# An antibody Fv against an ArsR family regulator

The target, an ArsR family transcriptional regulator from Nocardioidaceae: MHDPEHQRAADFFRTLGHPTRMRILELLAVRDHAVHEMLEALDAEPSNLSHQLAVLRRAGLVASRRQDGEVVYSATVPEASKLVAAARAIVGDLSGRGRA

The starting Fv: VH: EVQLQESGPSLVKPSQTLSLTCSVTGDSISIYKYSWIRKFPGNKLEYMGYIIDGGKTYYHPSLKSRISITRDTSKNQYYLQLNSVTTEDTATYYCASSVSYVWGAGTTVTVSS VL: DIVLTQSPATLSVTPGDSVSLSCRASQSVSDFLHWYQQKSHESPRLLIKYASTLLSGIPSRFSGSGSGTDFTLSINSVETEDFGMYFCQQKNSKPYTFGGGTKLEIK

Co-folded model of the target and the binder:
């Protein structure tokens, strides 16, 4: 039996399943950022950032606009950053309890 | 307004460890790159490294064996430690915020016996 | 490492002159090129970010142009407060590097 609702949710979590994409969503939850500003917040090369933004944009999680010759990004679904925060909290709890 | 201020000794002996503190006011150091940069006699600038969210660091390859950058987010401070200094490490040391583009006033460190 | 070559090393001018300072990169840095001013006994001050974006509070007589490998800082009608050192910096590729500087001095 096919379950399209769970499949769509699984695909959404797959989109979140990258450290750089998680960090982008956290930054944009605080405020909009130009691409140049995101480079100052990330330990990533410009081409890698461009790729990760394209993945998020294709998934509808971020949007871009031009502003004074710059490309500026915004979060379209602010709730995505709450999922990232929850994941970080869960991983932190597991590490505090767990054996390696 | 964002302000940064370097503090630490002005004189360090060769082979010792240089330790500096950057105190940041007007912004939280938790998100963006915070850097150490030095200016040698003769006006040569060198980007030494940064610390970023999660405590992740980057170090200039020529310094990687001797440098450590750490932070204390509860004090809003970050730190430079440079081991095994020589007279070639004599410079003015600056801390800087990458996102606000603000530099500290600088502190001159002389390495001499 | 990306080498930034600034020319001229020294530029002697009279207030009111218009000048251009060159920064050339050994390989492309796209537009990840910044211009700093440092006056005697002061910390560096950012004038231009990302090749051409003037920072708030910097006089409009300053402008920047270029991309890739060739960059120019222009000052229209130099004022006495503009004398000092000018550095370019690239942040396209680690290690991040600075140019050797141009000294702008009174003729």
């Amino acid at each position: 039996m096919h379950d399209p609702e769970h499949q769509r949710a699984a695909d959404f979590f797959r989109t979140l399943g990258h450290p750089t994409r998680m960090r982008i969503l956290e930054l944009l939850a605080v405020r909009d950022h130009a691409v140049h500003e995101m480079l100052e917040a990330l330990d990533a090369e410009p081409s890698n950032l461009s790729h990760q933004l394209a993945v998020l944009r294709r998934a509808g999680l971020v949007a871009s606009r031009r502003q004074d010759g710059e490309v500026v990004y915004s979060a379209t679904v602010p709730e995505a950053s709450k999922l990232v925060a929850a994941a970080r909290a869960i991983v932190g709890d597991l590490s505090g309890r767990g054996r390696a | 307004e964002v302000q940064l201020q370097e503090s630490g000794p002005s004189l360090v002996k060769p082979s010792q460890t240089l330790s500096l503190t950057c105190s940041v006011t007007g912004d939280s150091i938790s998100i963006y790159k915070y850097s150490w940069i030095r200016k040698f006699p003769g006006n040569k600038l060198e980007y030494m490294g940064y610390i970023i969210d999660g405590g992740k660091t980057y170090y200039h390859p020529s310094l990687k064996s001797r440098i450590s950058i750490t932070r204390d987010t509860s004090k809003n401070q970050y730190y430079l430690q440079l081991n095994s200094v020589t007279t070639e490490d004599t410079a003015t040391y600056y801390c800087a915020s990458s996102v606000s583009y603000v530099w500290g006033a600088g502190t001159t460190v002389t390495v001499s016996s | 490492d990306i080498v930034l070559t600034q020319s001229p090393a020294t530029l002697s001018v009279t207030p009111g002159d218009s000048v251009s300072l060159s920064c050339r990169a050994s390989q492309s840095v796209s537009d990840f090129l910044h211009w700093y001013q440092q006056k005697s006994h002061e910390s560096p001050r950012l004038l231009i970010k990302y090749a051409s974006t003037l920072l708030s509070g910097i006089p409009s007589r300053f402008s920047g142009s270029g991309s890739g490998t060739d960059f120019t800082l222009s000052i229209n009608s130099v004022e006495t407060e503009d004398f000092g050192m000018y550095f370019c910096q690239q942040k396209n590729s680690k290690p991040y590097t600075f140019g050797g500087g141009t000294k702008l001095e009174i003729k």

The site lay mostly on helices, mixing charged residues (R23, E37, E40) with nonpolar ones (L27, L39, A41), alongside loop residues H33 and D43. Initially, H:D53 formed a salt bridge with R23, L:K91 with E40, and both H:K56 and L:K94 with D43. Aromatic H:Y32, L:F32 and L:Y50 lay against A41, L39 and H36, respectively.

H: and L: mark the binder's heavy and light chains, each numbered sequentially; unprefixed residues belong to the target. All structures and outcomes were computed, and none was confirmed by experiment.

## CDR-H3 and the first loops of both chains

H:S100D ranked worse than the start. The CDR-H3 serine had no steady target contact, and with aspartate the complex could not be modelled confidently, leaving the cause unclear.

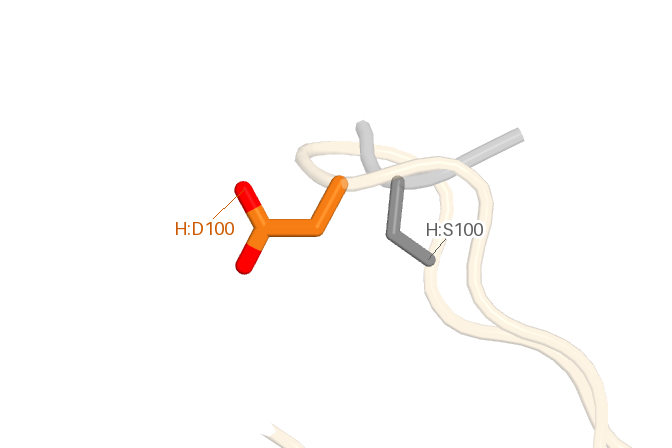
H:S100D, with no target residue near enough to draw; close-ups show old side chains in gray, new ones in orange and target residues in blue. In every panel, a dashed line is a polar contact in that particular model; the discussion ignores those that don't recur across predictions.

The variant combining H:I31V, L:D31L and L:T53G ranked about level with the start and was not kept. Valine grazed R23, L27 and A41 much as isoleucine had. The light-chain replacements lost faint contacts with H36 and E70, while H:Y32 gained packing on E37 and H:V99 on E40. These small changes may have cancelled out.

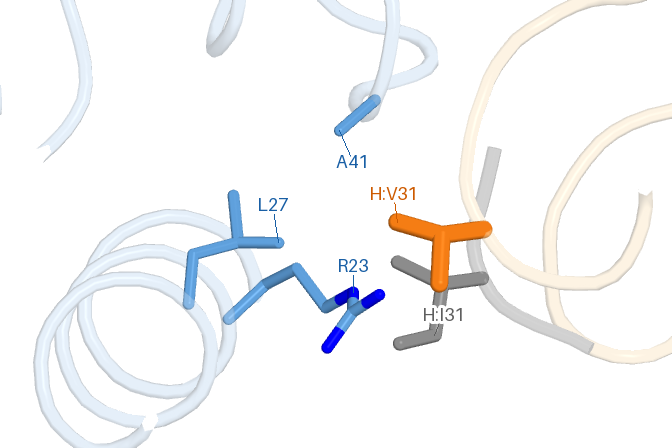
H:I31V with R23, L27 and A41.

H:S30T ranked better and became the running best. Neither side chain at this CDR-H1 position touched the target steadily, but H:S98 gained a hydrogen bond to E40. The branched threonine may have acted indirectly, through loop shape.

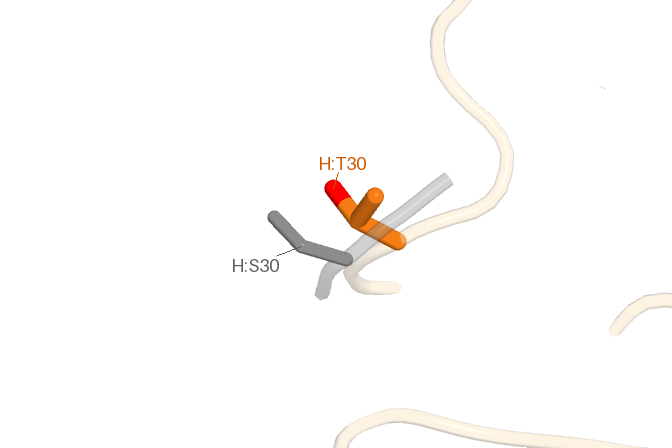
H:S30T, with no target residue within drawing range.

Together, H:I31L, L:F32W and L:K91I ranked far worse. The original residues had supplied light contact around R23 and L27, packing on L39 and P46, and a salt bridge to E40, respectively. No reliable pose emerged, so no single replacement could be blamed.

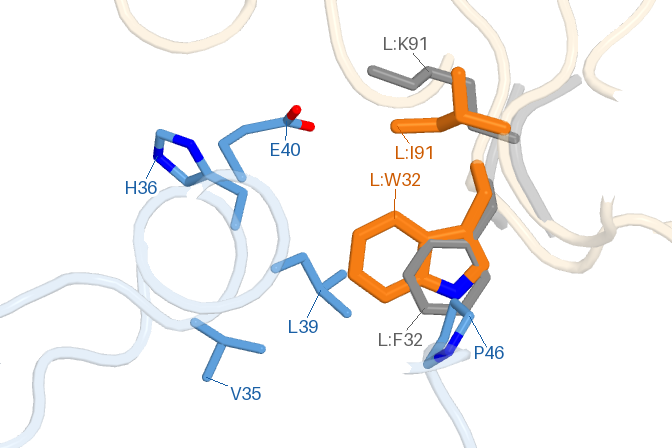
L:F32W and L:K91I with V35, H36, L39, E40 and P46.

## The R23 edge and the aromatic contacts

H:I52N, H:D53H and L:F32W gave a variant that ranked better, and all were carried forward. In CDR-H2, asparagine gave up isoleucine's packing on A41 and L42 and only brushed D43, while histidine lay against R23 in place of the salt bridge. In CDR-L1, the larger tryptophan ring covered H36, L39 and E40.

The pose shifted too. H:I31 gained a backbone hydrogen bond to R23 and packing on V30, and H:Y32 reached L27, although H:Y32 left E40 and H:K33 lost hydrogen bonds to the backbone of L39 and E40. The new packing plausibly outweighed these losses, but the credit belonged to the set.

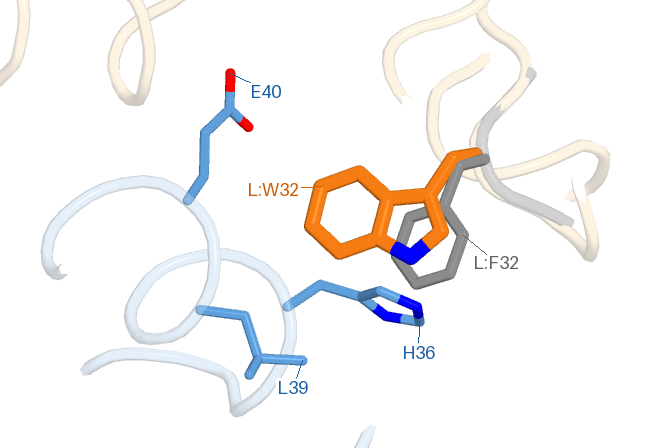
L:F32W with H36, L39 and E40, the old binder overlaid on the new pose.

H:Y32Q with L:Y50N and L:T53Q ranked far worse. H:Y32 had packed on L27, H33 and A41 and hydrogen-bonded to H33. L:Y50 had lain against H36, bonding to its backbone and to E40, whereas L:T53 merely skimmed E70. The variant had no dependable pose. Amides can hydrogen-bond but lack a ring's broad face, so removing the tyrosines was the likeliest cause.

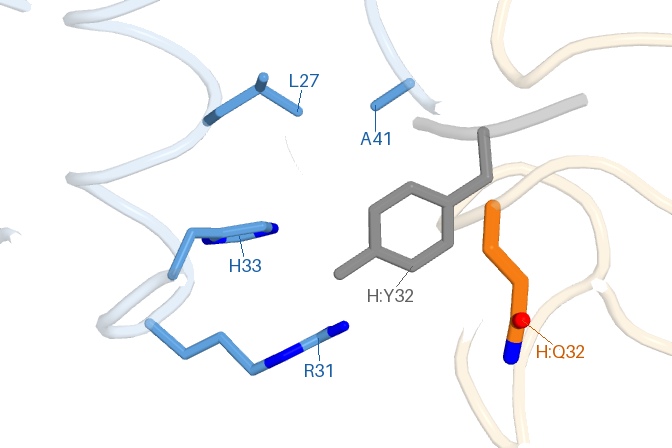
H:Y32Q with L27, R31, H33 and A41.

## CDR-L3 at E40, and the heavy-chain loops

Pairing H:H53Q with L:K91L ranked worse. Glutamine only grazed R23, where histidine had packed, and H:I31 lost its backbone bond to that arginine. Leucine dropped the salt bridge to E40 and scarcely touched it. Either loosened region could have contributed.

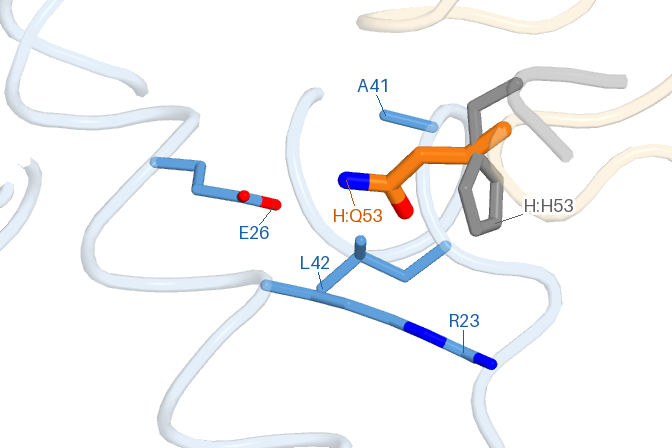
H:H53Q with R23, E26, A41 and L42.

L:K91I alone left the ranking about unchanged and was not adopted. Isoleucine packed on E40 in place of the salt bridge; L:T53 gained a hydrogen bond to E70, and L:W32 lost its packing on E40. The positive charge thus seemed dispensable here, which suggested that the previous setback came from losing histidine or from leucine's poorer fit.

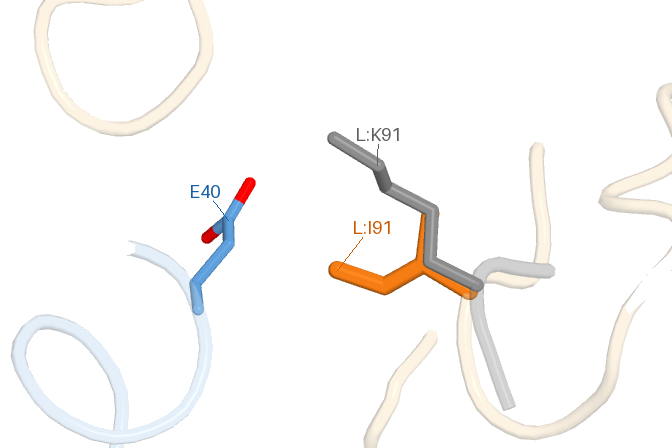
L:K91I beside E40.

The running best advanced with H:D27E and H:I31L, which together ranked better. Position H:27 had no steady contact with either acid, and leucine kept isoleucine's backbone bond to R23 and packing on V30. The contacts did not explain the gain.

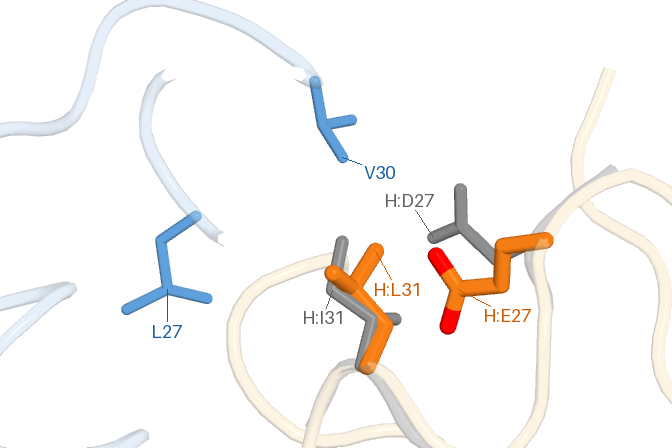
H:I31L and H:D27E with L27 and V30.

Combined, H:S100D and L:K91I ranked better and were both retained. Where serine had been out of contact, aspartate formed a salt bridge with R31, despite the like charge of nearby E37. Isoleucine again traded the E40 salt bridge for packing. H:V99 gained a backbone hydrogen bond to E40, H:Y101 packed on E40, and L:D31 packed on H36.

Neither replacement had helped alone in earlier backgrounds. The shifted pose may have brought R31 within reach, or the pair may have cooperated to seat CDR-H3.

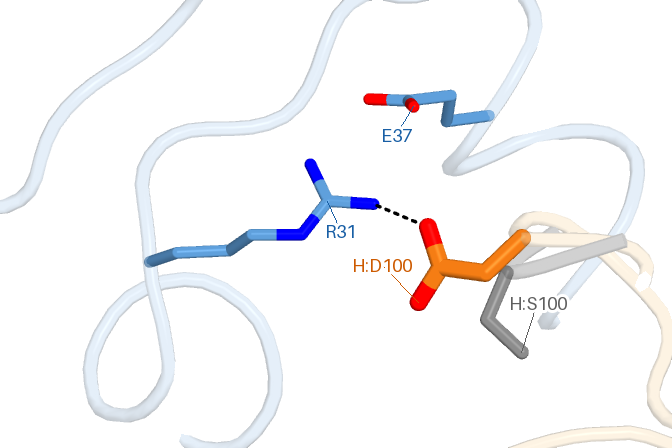
H:S100D with R31 and E37.

## Around H33, H36 and D43

The variant carrying H:Y32S, H:Y50D and L:D31K ranked far worse. H:Y32 had bonded to H33 and packed on L27 and A41, H:Y50 had lightly touched D43, and L:D31 had packed on and hydrogen-bonded to H36. No trustworthy pose was found. Serine was probably too small to replace the ring, though an acid near D43 or the charge reversal beside H36 could also have hurt.

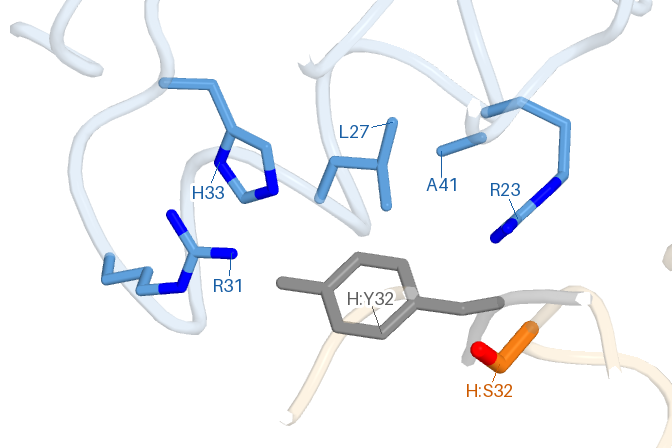
H:Y32S with R23, L27, R31, H33 and A41.

H:S98K, L:W32Q and L:Y50R also ranked far worse as a set. Lysine turned serine's faint contact with E40 into a salt bridge, and H:K33 formed another there. Arginine contacted H36 and paired with E70, but lacked tyrosine's packing on E37 and hydrogen bond to E40. Glutamine lost tryptophan's hold on H36 and L39, and H:V99 came away from E40 and A41. The added salt bridges apparently could not repay the lost close fit.

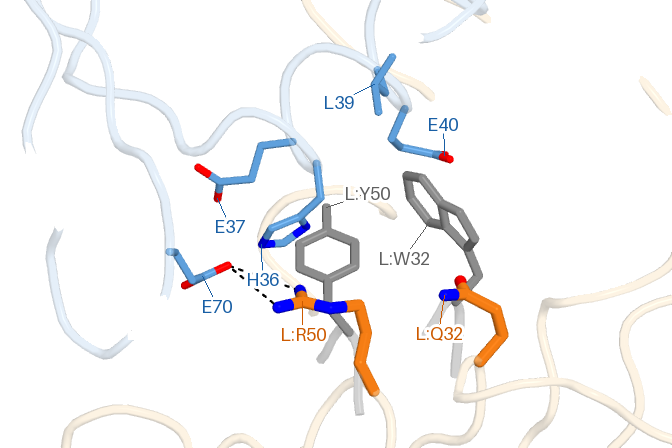
L:Y50R and L:W32Q with H36, E37, L39, E40 and E70.

With H:K33R and H:H53K, the design ranked far worse. H:K33 had bonded to the E40 backbone and paired with D43, while H:H53 had packed on R23. The variant's placement was too uncertain to interpret. Lysine at H:53 may have repelled R23, or the bulkier arginine may have fitted poorly at H:33.

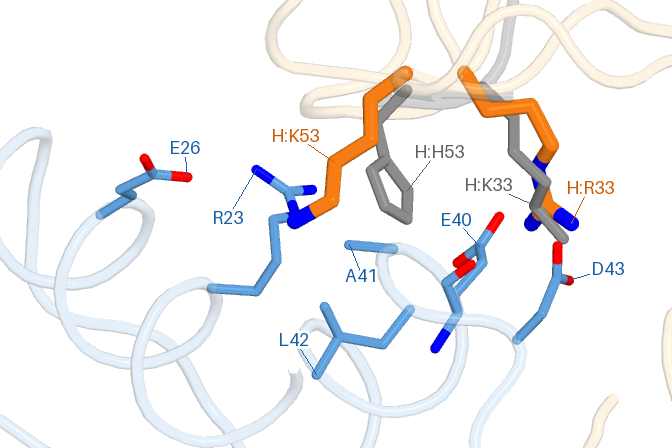
H:K33R and H:H53K overlaid on the earlier design's pose, with R23, E26, E40, A41, L42 and D43.

## CDR-L2 and the tyrosines

L:S52T with L:L54R made no clear difference to the ranking, so the running best stood. Neither CDR-L2 position engaged the target steadily before or after, which probably explained why even an added charge mattered little.

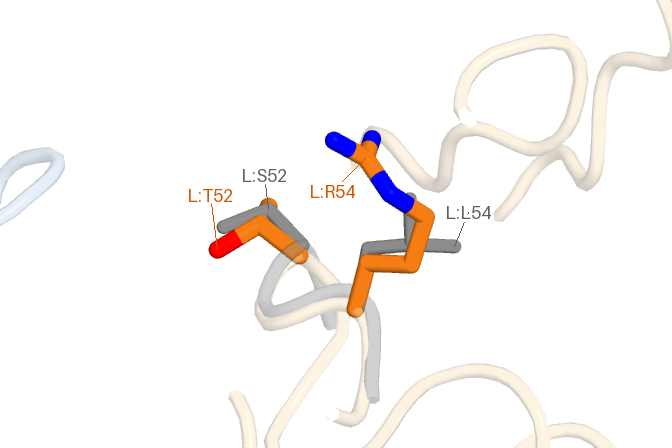
L:S52T and L:L54R, with no target residue close enough to show.

H:Y32Q, L:Y50S and L:I91D together ranked far worse. They removed the ring serving L27, H33 and A41, the ring serving H36, E37 and E40, and the isoleucine resting on E40. No convincing pose remained. Lost aromatic packing and repulsion between the new aspartate and E40 were both plausible causes.

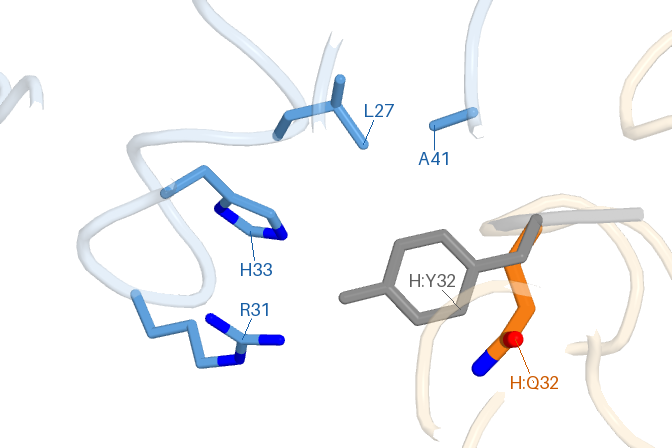
H:Y32Q overlaid on the earlier design's pose, with L27, R31, H33 and A41.

## What the target wants

The best design carried H:D27E, H:S30T, H:I31L, H:I52N, H:D53H, H:S100D, L:F32W and L:K91I. It ranked far better than the start, with a confidently predicted interface.

Its sequence: VH: EVQLQESGPSLVKPSQTLSLTCSVTGESITLYKYSWIRKFPGNKLEYMGYINHGGKTYYHPSLKSRISITRDTSKNQYYLQLNSVTTEDTATYYCASSVDYVWGAGTTVTVSS VL: DIVLTQSPATLSVTPGDSVSLSCRASQSVSDWLHWYQQKSHESPRLLIKYASTLLSGIPSRFSGSGSGTDFTLSINSVETEDFGMYFCQQINSKPYTFGGGTKLEIK

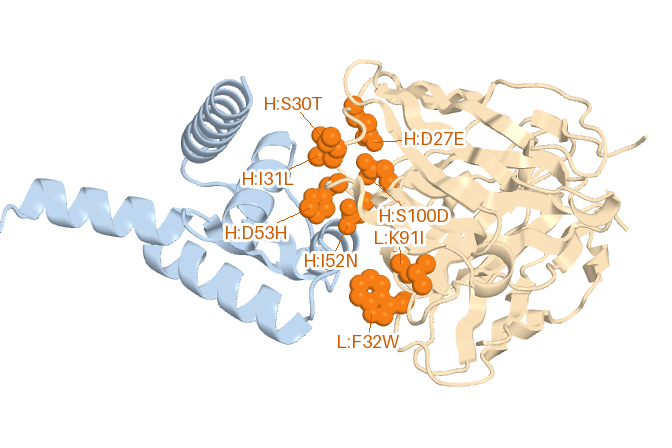
The final complex, with the target pale blue, the binder pale orange and side chains differing from the start as orange spheres.

The predictions favored rings at the main packing sites: H:Y32 against L27 and A41 with a hydrogen bond to H33, L:W32 over H36 and L39, L:Y50 against H36 and E37, and H:H53 on R23. Aliphatic H:L31 covered V30. E40 was well served by packing from L:I91, H:V99 and H:Y101 plus hydrogen bonds, and did not need a lysine partner at L:91. Charges suited specific places: H:K33 by D43, L:K49 by E37 and, in the later background only, H:D100 by R31.

The predictions argued against replacing those rings with nonaromatic polar residues, even when salt bridges were gained, and against putting a base at H:53 or an acid at L:91. These warnings remained inferences, since each came from variants with several replacements.